# Tuning a nanobody against a methyltransferase domain

The starting design is a nanobody that sits against helices and loops of a methyltransferase type 11 domain-containing protein from the TACK group of archaea. All structures and binding effects described here come from computation, and none has been measured.

Target sequence: MSTAMVFERLWSRYDRWYERNRVIAENELRAVQGLGLRGRGVEVGVGTGWFASRLGVEYGVDPSTAMLRVARRRGVEAVQGVGEALPLRSGSMDYVLLIVTLCFVDDPAAVVEEAARVARRGGSVAACIVPRDSAWGRYYMERRTESPFYRVARFYTVSEVEDMMREAGLMIDAYSSVLRFPPWGKPVEEEPEPSPRGGFVCVKAVKP

Starting nanobody: EVQLVESGGGLVQAGGSLRLSCVASGIDISFLLMAWYRQPPGNERDWVATILNSLTSYADSVKGRFTVSRDNAKNTLYLQMNSLEPEDTATYYCWDFLTDIWGQGTLVTVSS

The two are predicted to dock like this:
């Protein structure tokens, strides 16, 4: 397979879920938008840049050089790195986003600590998860064989994420959530709610 | 050109061990989602193990006996197979999610 075909496969395989599940993907995008994040930001675990490009997030970090090439083509300033040791200066960002990232990292507490380090005083760290104890979290865990990503994902609760944020010295500020309909049902267009309840929950914390 | 090449298969007695290698070329497999599958004689290809970063997951039939790992410097995926049983006899394939490419496979035969 040629290098050019690799980029076409990246687009078709990594973004396929978002394209097949447009209503769900749009709901999730609106949940992140509901946090009202402003200024210079970075998405940790940027992947192909699907969220960063649509949210206008300037910077992205991902360990995979293949992912970074796609994210860069989408206009993201993407750099290679791991979330546990971000290649970014302390206090350099107005916000740090972790969108469905913590479930795929080796040490989520270390990632949250690094996000807190990179955020400036008065800046924000936001983490968006599929809560383990939600209908959606249970649905994905029961269907591990349907996706290679579900096979390796480690799901967390909102409380566990809040604890990681507090341990990193952050103060919980706001929630934004979607996916309140059942995962086996017909997708429904949603507006985000400022609640920790749902199948996709963003927790925003502030660095004092 | 992207290629995956498995090696390390062979004949081994029950209770023995083997380490399979999957050398990648044309793509950097560091931090990519990769997996091992196996095809027993006359049967469908079955999932064995998956790795993403250092997170791993295993089929119930191999859990505790097999370990998947990756050496980024060598661009190589490994499958350490311990306490082998005759039911582990299969052609073993490595697979890369990004490219959807399979290797040619390496045969493992476990004799009783």
């Amino acid at each position: 397979m040629s290098t050019a075909m690799v980029f076409e496969r990246l687009w078709s395989r990594y973004d396929r879920w978002y394209e097949r599940n447009r209503v769900i993907a749009e709901n999730e995008l609106r949940a992140v938008q509901g946090l009202g994040l402003r200024g210079r930001g970075v998405e940790v675990g940027v992947g192909t840049g699907w969220f960063a490009s649509r949210l206008g997030v300037e910077y992205g970090v991902d360990p995979s050089t293949a992912m970074l090439r796609v994210a860069r083509r989408r206009g993201v300033e993407a750099v290679q790195g791991v979330g546990e040791a971000l290649p970014l200066r302390s206090g350099s960002m107005d916000y740090v986003l972790l969108i469905v990232t913590l479930c795929f990292v080796d040490d989520p507490a270390a990632v949250v600590e690094e996000a807190a380090r990179v955020a400036r005083r008065g800046g924000s760290v936001a983490a968006c998860i599929v809560p383990r104890d939600s209908a959606w979290g249970r649905y994905y865990m029961e269907r591990r064989t349907e996706s290679p990503f579900y096979r390796v994902a480690r799901f967390y609760t909102v409380s566990e994420v809040e604890d990681m944020m507090r341990e990193a010295g952050l103060m919980i500020d706001a929630y934004s959530s979607v996916l309140r309909f059942p995962p086996w049902g017909k997708p429904v267009e949603e507006e985000p709610e400022p609640s920790p309840r749902g199948g996709f929950v963003c927790v925003k914390a502030v660095k004092p | 050109e992207v290629q995956l090449v498995e090696s390390g298969g062979g004949l081994v007695q029950a209770g023995g061990s083997l380490r399979l290698s999957c050398v990648a070329s044309g793509i950097d497999i560091s931090f990519l989602l990769m997996a091992w599958y196996r095809q027993p004689p006359g049967n469908e290809r079955d999932w064995v193990a998956t790795i993403l970063n250092s997170l791993t997951s295993y089929a119930d039939s191999v859990k505790g006996r097999f370990t998947v790992s990756r050496d980024n410097a060598k661009n190589t995926l490994y499958l350490q197979m311990n306490s082998l049983e005759p039911e582990d006899t299969a052609t073993y394939y490595c697979w890369d999610f990004l490219t959807d490419i399979w290797g040619q496979g390496t045969l493992v035969t476990v004799s009783s």

Residues are numbered sequentially along each chain, not by an antibody scheme. The nanobody's CDR3 loop lies along the target's N-terminal helix, where binder F97 reaches target R13, Y14, P148 and F149, and binder D100 forms a salt bridge with target R13. CDR2 covers target F104, D106 and V152, while CDR1 touches target P63 and F149. Each step mutates the running best, initially this design, and is compared with it.

## Step 1: S57G

Q: Binder S57, in CDR2, rests against target R151 and hydrogen-bonds to its backbone. Is it true that S57G would leave binding unaffected?

A: Yes, predicted binding is essentially unaffected. Glycine loses the bond and only grazes target R151 and V152, while binder E1 gains a backbone bond to target M1. The serine's bond appears dispensable. The starting design remains the running best.

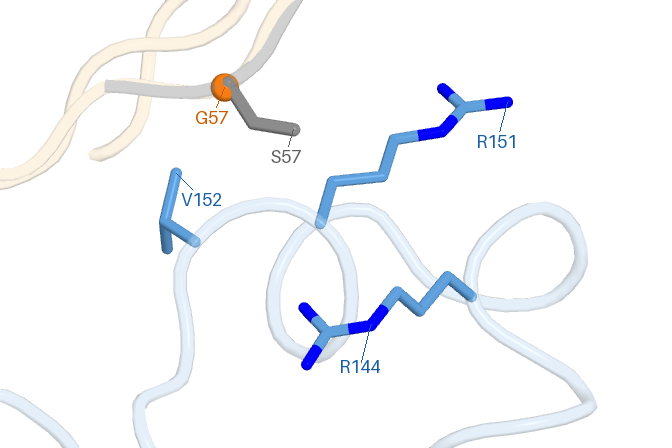
S57G near target R144, R151 and V152, with the old side chain gray, the new one orange and target residues blue. Dashes in these pictures mark polar contacts in a single prediction; the discussion ignores those that don't recur across predictions.

## Step 2: L98S

Q: Binder L98, in CDR3, lies against target V6, L10 and Y14. Is L98S likely to strengthen binding?

A: Yes, the prediction improves. Serine still touches target L10 and Y14, and binder V2 and I27 now meet target V6. Although leucine suits such a greasy surface chemically, a smaller residue may let the neighboring parts of the binder settle closer. L98S is carried forward.

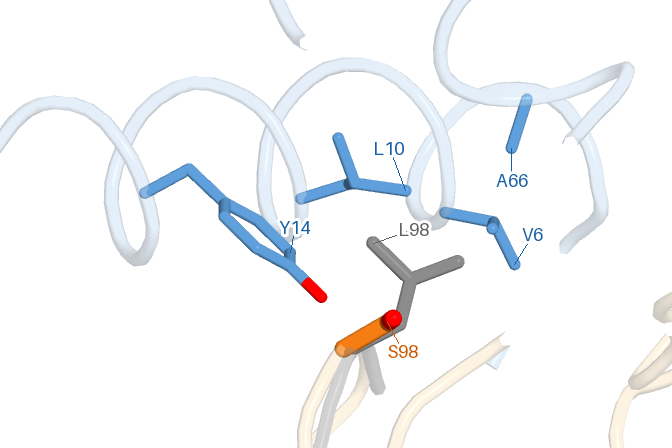
L98S beside target V6, L10, Y14 and A66.

## Step 3: L55F + T99L

Q: Binder L55, in CDR2, contacts target F104, V105 and R154. Binder T99 touches target M1 and makes a backbone hydrogen bond to target R9. Say we introduce L55F + T99L. Gain, loss, or no real change?

A: A large predicted loss. The complex cannot be modelled reliably, so there are no new contacts to read. Both side chains grow, which suggests crowding, but either could be responsible. Neither is kept.

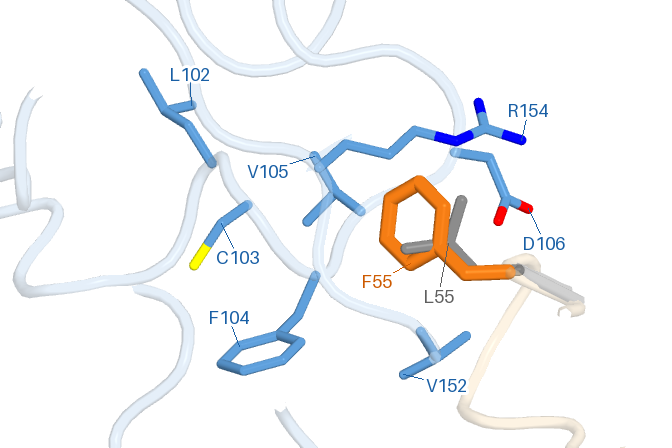
L55F, overlaid on the earlier design's pose, near target F104, V105, V152 and R154.

## Step 4: L55V

Q: Binder L55 again starts against target F104, V105 and R154. Is it true that L55V would leave binding unaffected?

A: Yes, the computed result is about the same. Valine keeps all three partners and adds target V152, while binder F31 picks up target S64. A shorter aliphatic side chain seems sufficient for this mostly nonpolar patch. The running best does not change.

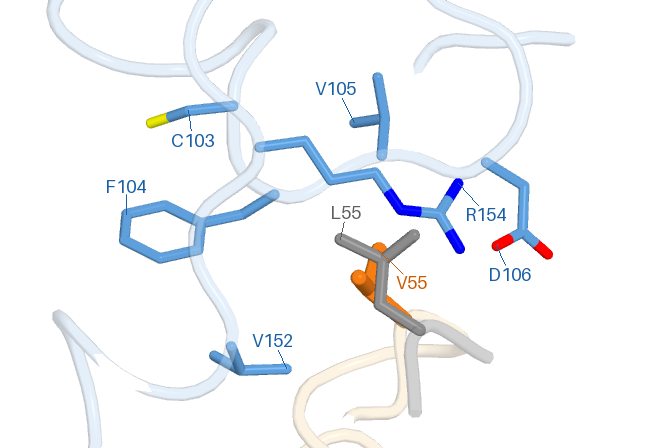
L55V among target F104, V105, V152 and R154.

## Step 5: S98W

Q: Binder S98 touches L10 and Y14 on the target's N-terminal helix. Is S98W likely to strengthen binding?

A: No, it is predicted to weaken binding greatly, and the binder finds no dependable placement. Tryptophan's double ring probably needs more room than this site offers. Serine stays.

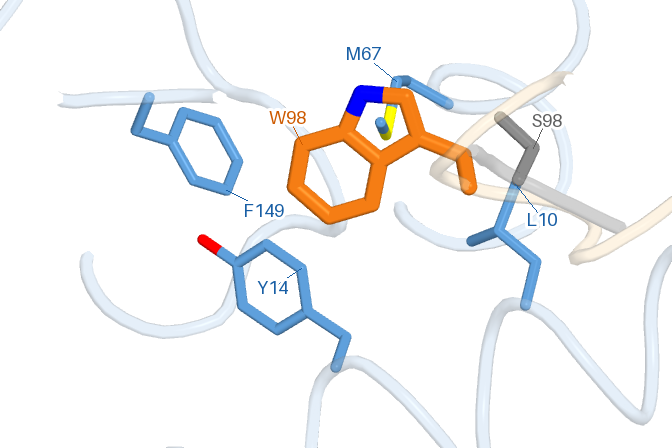
S98W with target L10, Y14, M67 and F149.

## Step 6: L55K + S98F

Q: Binder L55 meets target F104, V105 and R154, and binder S98 meets target L10 and Y14. Say we build L55K + S98F. Gain, loss, or no real change?

A: A predicted loss. Lysine lies along target F104, V105 and V152 and bonds to the V105 backbone, but leaves R154. Phenylalanine adds target M67 and F149. Elsewhere, binder I27 loses target V6 and binder T99 loses target M1. The ring may push CDR3's neighbors away, or the lysine may sit poorly near a positive arginine; this pair cannot separate the two. Both are dropped.

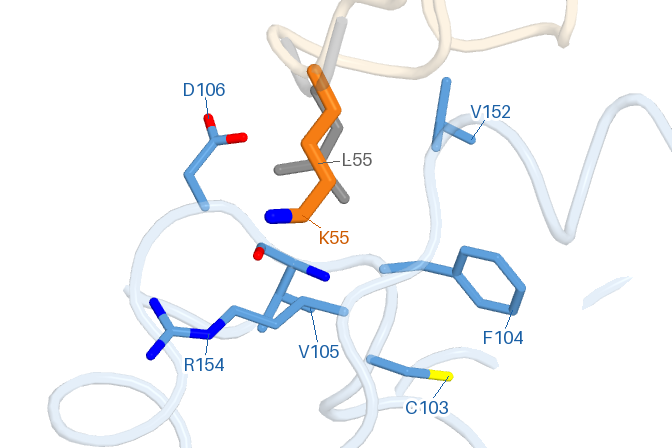
L55K near target F104, V105, V152 and R154.

## Step 7: S54N + F97I + S98D

Q: Binder S54 makes two hydrogen bonds with target D106. Binder F97 lies among target R13, Y14, P148 and F149, with a backbone bond to R13, and binder S98 touches target L10 and Y14. Is it true that S54N + F97I + S98D would leave binding unaffected?

A: No, predicted binding drops sharply, with no trustworthy arrangement of the complex. Enlarging a bonding serine, removing a central ring and placing a charge beside nonpolar residues are all plausible causes. The running best stands.

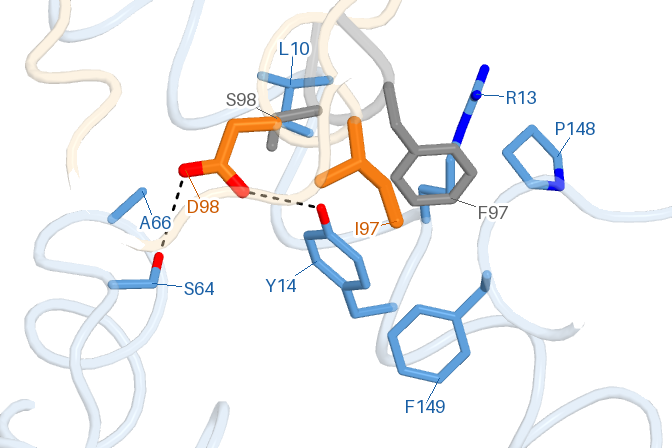
F97I and S98D near target L10, R13, Y14, P148 and F149.

## Step 8: S54F

Q: Binder S54, in CDR2, has its pair of hydrogen bonds with target D106. Is S54F likely to strengthen binding?

A: No, predicted binding is far weaker, and the model cannot place the binder with confidence. Phenylalanine has no hydroxyl to offer and brings a bulky, nonpolar ring to an acidic residue, so this spot probably prefers something small and polar. The mutation is discarded.

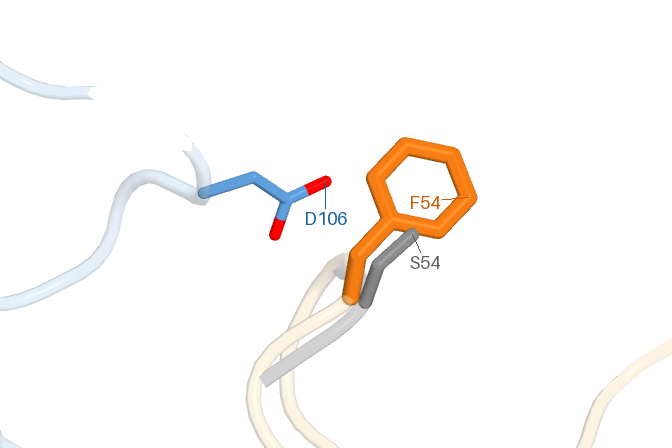
S54F, overlaid on the earlier design's pose, beside target D106.

## Step 9: F31L + N53E + F97I

Q: Binder F31 rests on target P63, binder N53 bonds to the backbone of target F104, and binder F97 contacts target R13, Y14, P148 and F149. Say we make F31L + N53E + F97I. Gain, loss, or no real change?

A: A large computed loss, leaving the binding geometry uncertain. F97I also appears in step 7, which casts suspicion on losing that ring, but it is never tested alone. Glutamate also lacks asparagine's ability to donate a side-chain hydrogen bond. All three are set aside.

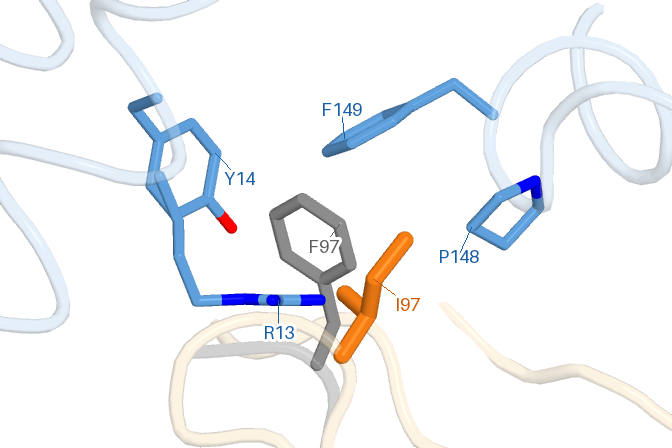
F97I, overlaid on the earlier design's pose, among target R13, Y14, P148 and F149.

## Step 10: S30D + T50N + S57N

Q: Binder S30, in CDR1, just brushes target S64. Binder T50 contacts target V152, as does binder S57, which also touches target R151 and bonds to its backbone. Is it true that S30D + T50N + S57N would leave binding unaffected?

A: No, binding is expected to fall steeply, and no reliable complex emerges. Two polar amides may suit the nonpolar target V152 poorly, though the new aspartate cannot be excluded as a cause. None is retained.

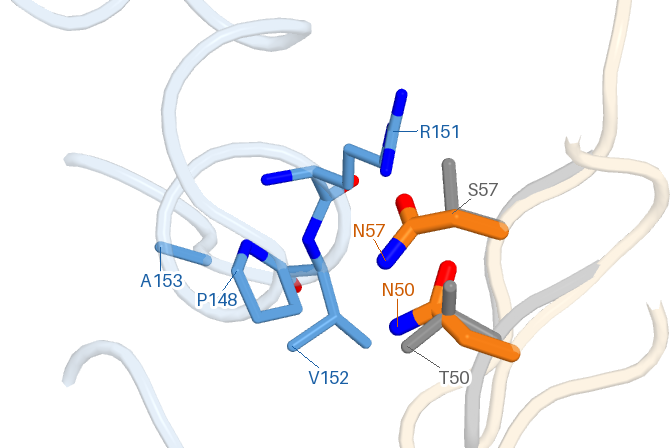
S57N and T50N, overlaid on the earlier design's pose, near target P148, R151 and V152.

## Step 11: L52F + L55V

Q: Binder L52, in CDR2, sits against target F104, F149 and V152, and binder L55 against target F104, V105 and R154. Is L52F + L55V likely to strengthen binding?

A: Yes, predicted binding rises. F52 keeps the leucine's partners and reaches target Y14, while V55 adds target V152. Binder L32 gains target L10, Y14 and M67, although binder S54 gives up one bond to target D106 and binder I101 leaves target M1. Since L55V alone is neutral on the same design, the gain probably comes from the ring joining three target aromatics, perhaps helped by its smaller neighbor. Both mutations enter the running best.

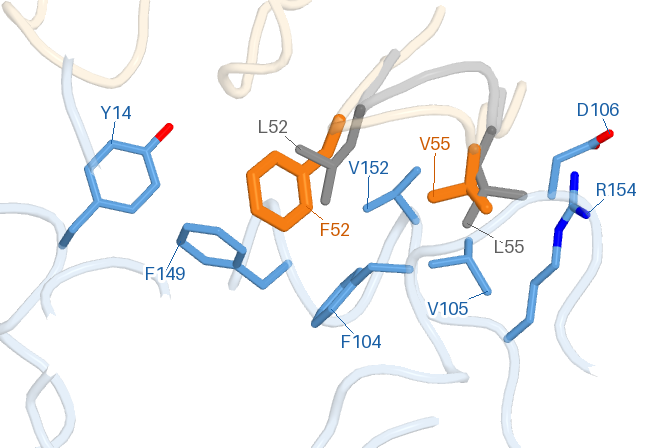
L52F and L55V with target Y14, F104, V105, F149, V152 and R154.

## Step 12: G26F + S57G + T99V

Q: Binder G26, in CDR1, grazes target T3 and V6. Binder S57 touches target V152 and bonds to the backbone of target R151. Binder T99 contacts target M1 and V6, with a backbone bond to target R9. Say we engineer G26F + S57G + T99V. Gain, loss, or no real change?

A: A predicted gain. V99 lies against target M1, V6 and R9, without the bond. F26 only skims target V6, and G57 skims target R151 and V152. Binder L32 loses target L10, and binder F52 loses target V152. Replacing threonine's hydroxyl with a methyl may suit this greasy end of the helix, but the contacts do not clearly explain the gain or single out one mutation. All three are carried forward.

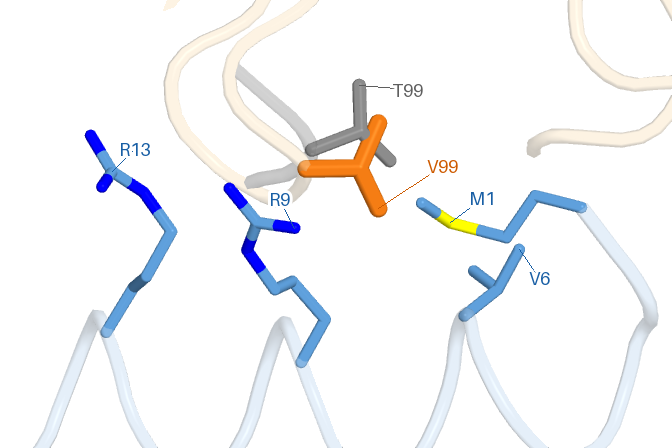
T99V beside target M1, V6, R9 and R13.

## Step 13: S98F

Q: Binder S98 now touches only target L10. Is it true that S98F would leave binding unaffected?

A: No, predicted binding drops a long way. The ring adds target Y14, M67 and F149, but binder L32 loses target Y14 and M67, and binder L33 loses its backbone bond to target Y14. Phenylalanine seems to take space that CDR1 uses better, consistent with the other bulky residues tried here. Serine remains.

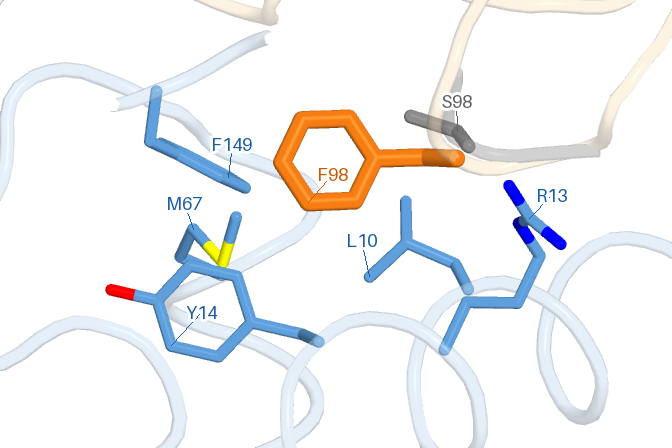
S98F among target L10, R13, Y14, M67 and F149.

## Step 14: T50S

Q: Binder T50, in CDR2, presses against target V152. Is T50S likely to strengthen binding?

A: No, the model expects weaker binding. Serine scarcely reaches target V152, which suggests that threonine's methyl group supplies a useful nonpolar contact. Threonine is kept.

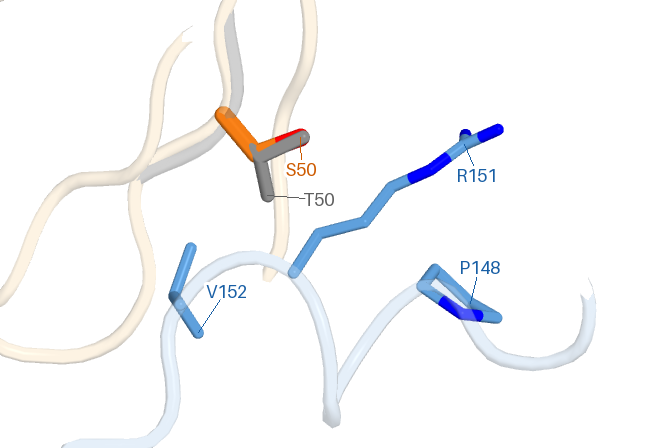
T50S near target P148, R151 and V152.

## Step 15: T56D

Q: Binder T56, in CDR2, makes only glancing contact with target V152. Say we introduce T56D. Gain, loss, or no real change?

A: No real change is predicted. Aspartate forms a salt bridge with target R154, and binder V99 gains a backbone bond to target R9. The cost of stripping water from the charges may cancel the benefit. T56D is not adopted.

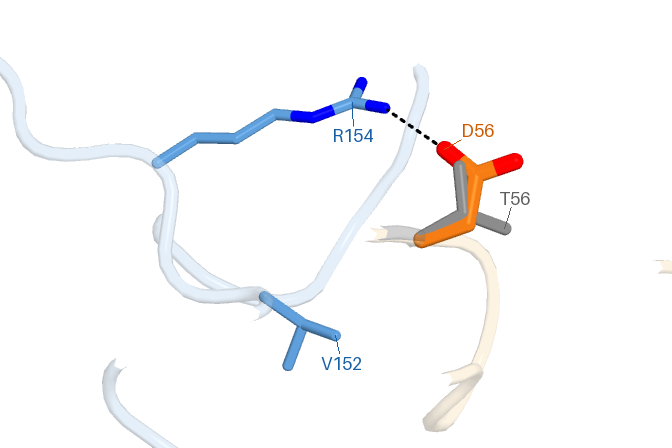
T56D with target V152 and R154.

## The resulting design

The overall best comes from step 12 and carries G26F + L52F + L55V + S57G + L98S + T99V. Its interface is modelled with confidence, and its predicted binding is far better than the starting design's.

Final nanobody: EVQLVESGGGLVQAGGSLRLSCVASFIDISFLLMAWYRQPPGNERDWVATIFNSVTGYADSVKGRFTVSRDNAKNTLYLQMNSLEPEDTATYYCWDFSVDIWGQGTLVTVSS

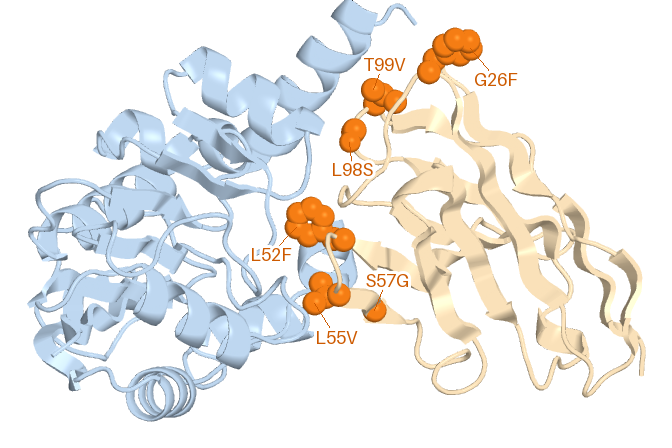
The whole final complex, with the target pale blue, the binder pale orange and side chains that differ from the start as orange spheres.

## What this target wants from a binder

The predictions favor an aromatic center, with binder F52 against target Y14, F104 and F149, and binder F97 against target R13, Y14, P148 and F149. The evidence for F97 is weaker, since it changes only alongside other residues. Around that center, they favor threonine at binder position 50 over target V152, and leucine or valine at 55 over target F104 and V105. Valine at 99 fits against target M1 and V6, though its own contribution is unresolved.

The modelled polar anchors are binder S54 with target D106, binder N53 with the target F104 backbone, and binder D100 with target R9 and R13. Binder positions 56 and 57 tolerate aspartate and glycine, respectively.

Above all, the predictions favor a small serine at binder position 98, apparently leaving room for binder L32 and L33 to reach target Y14. They argue against large rings at 98, phenylalanine at 54 and trimming 50 to serine. An added contact is not enough to predict a gain, especially when it costs neighboring residues their own.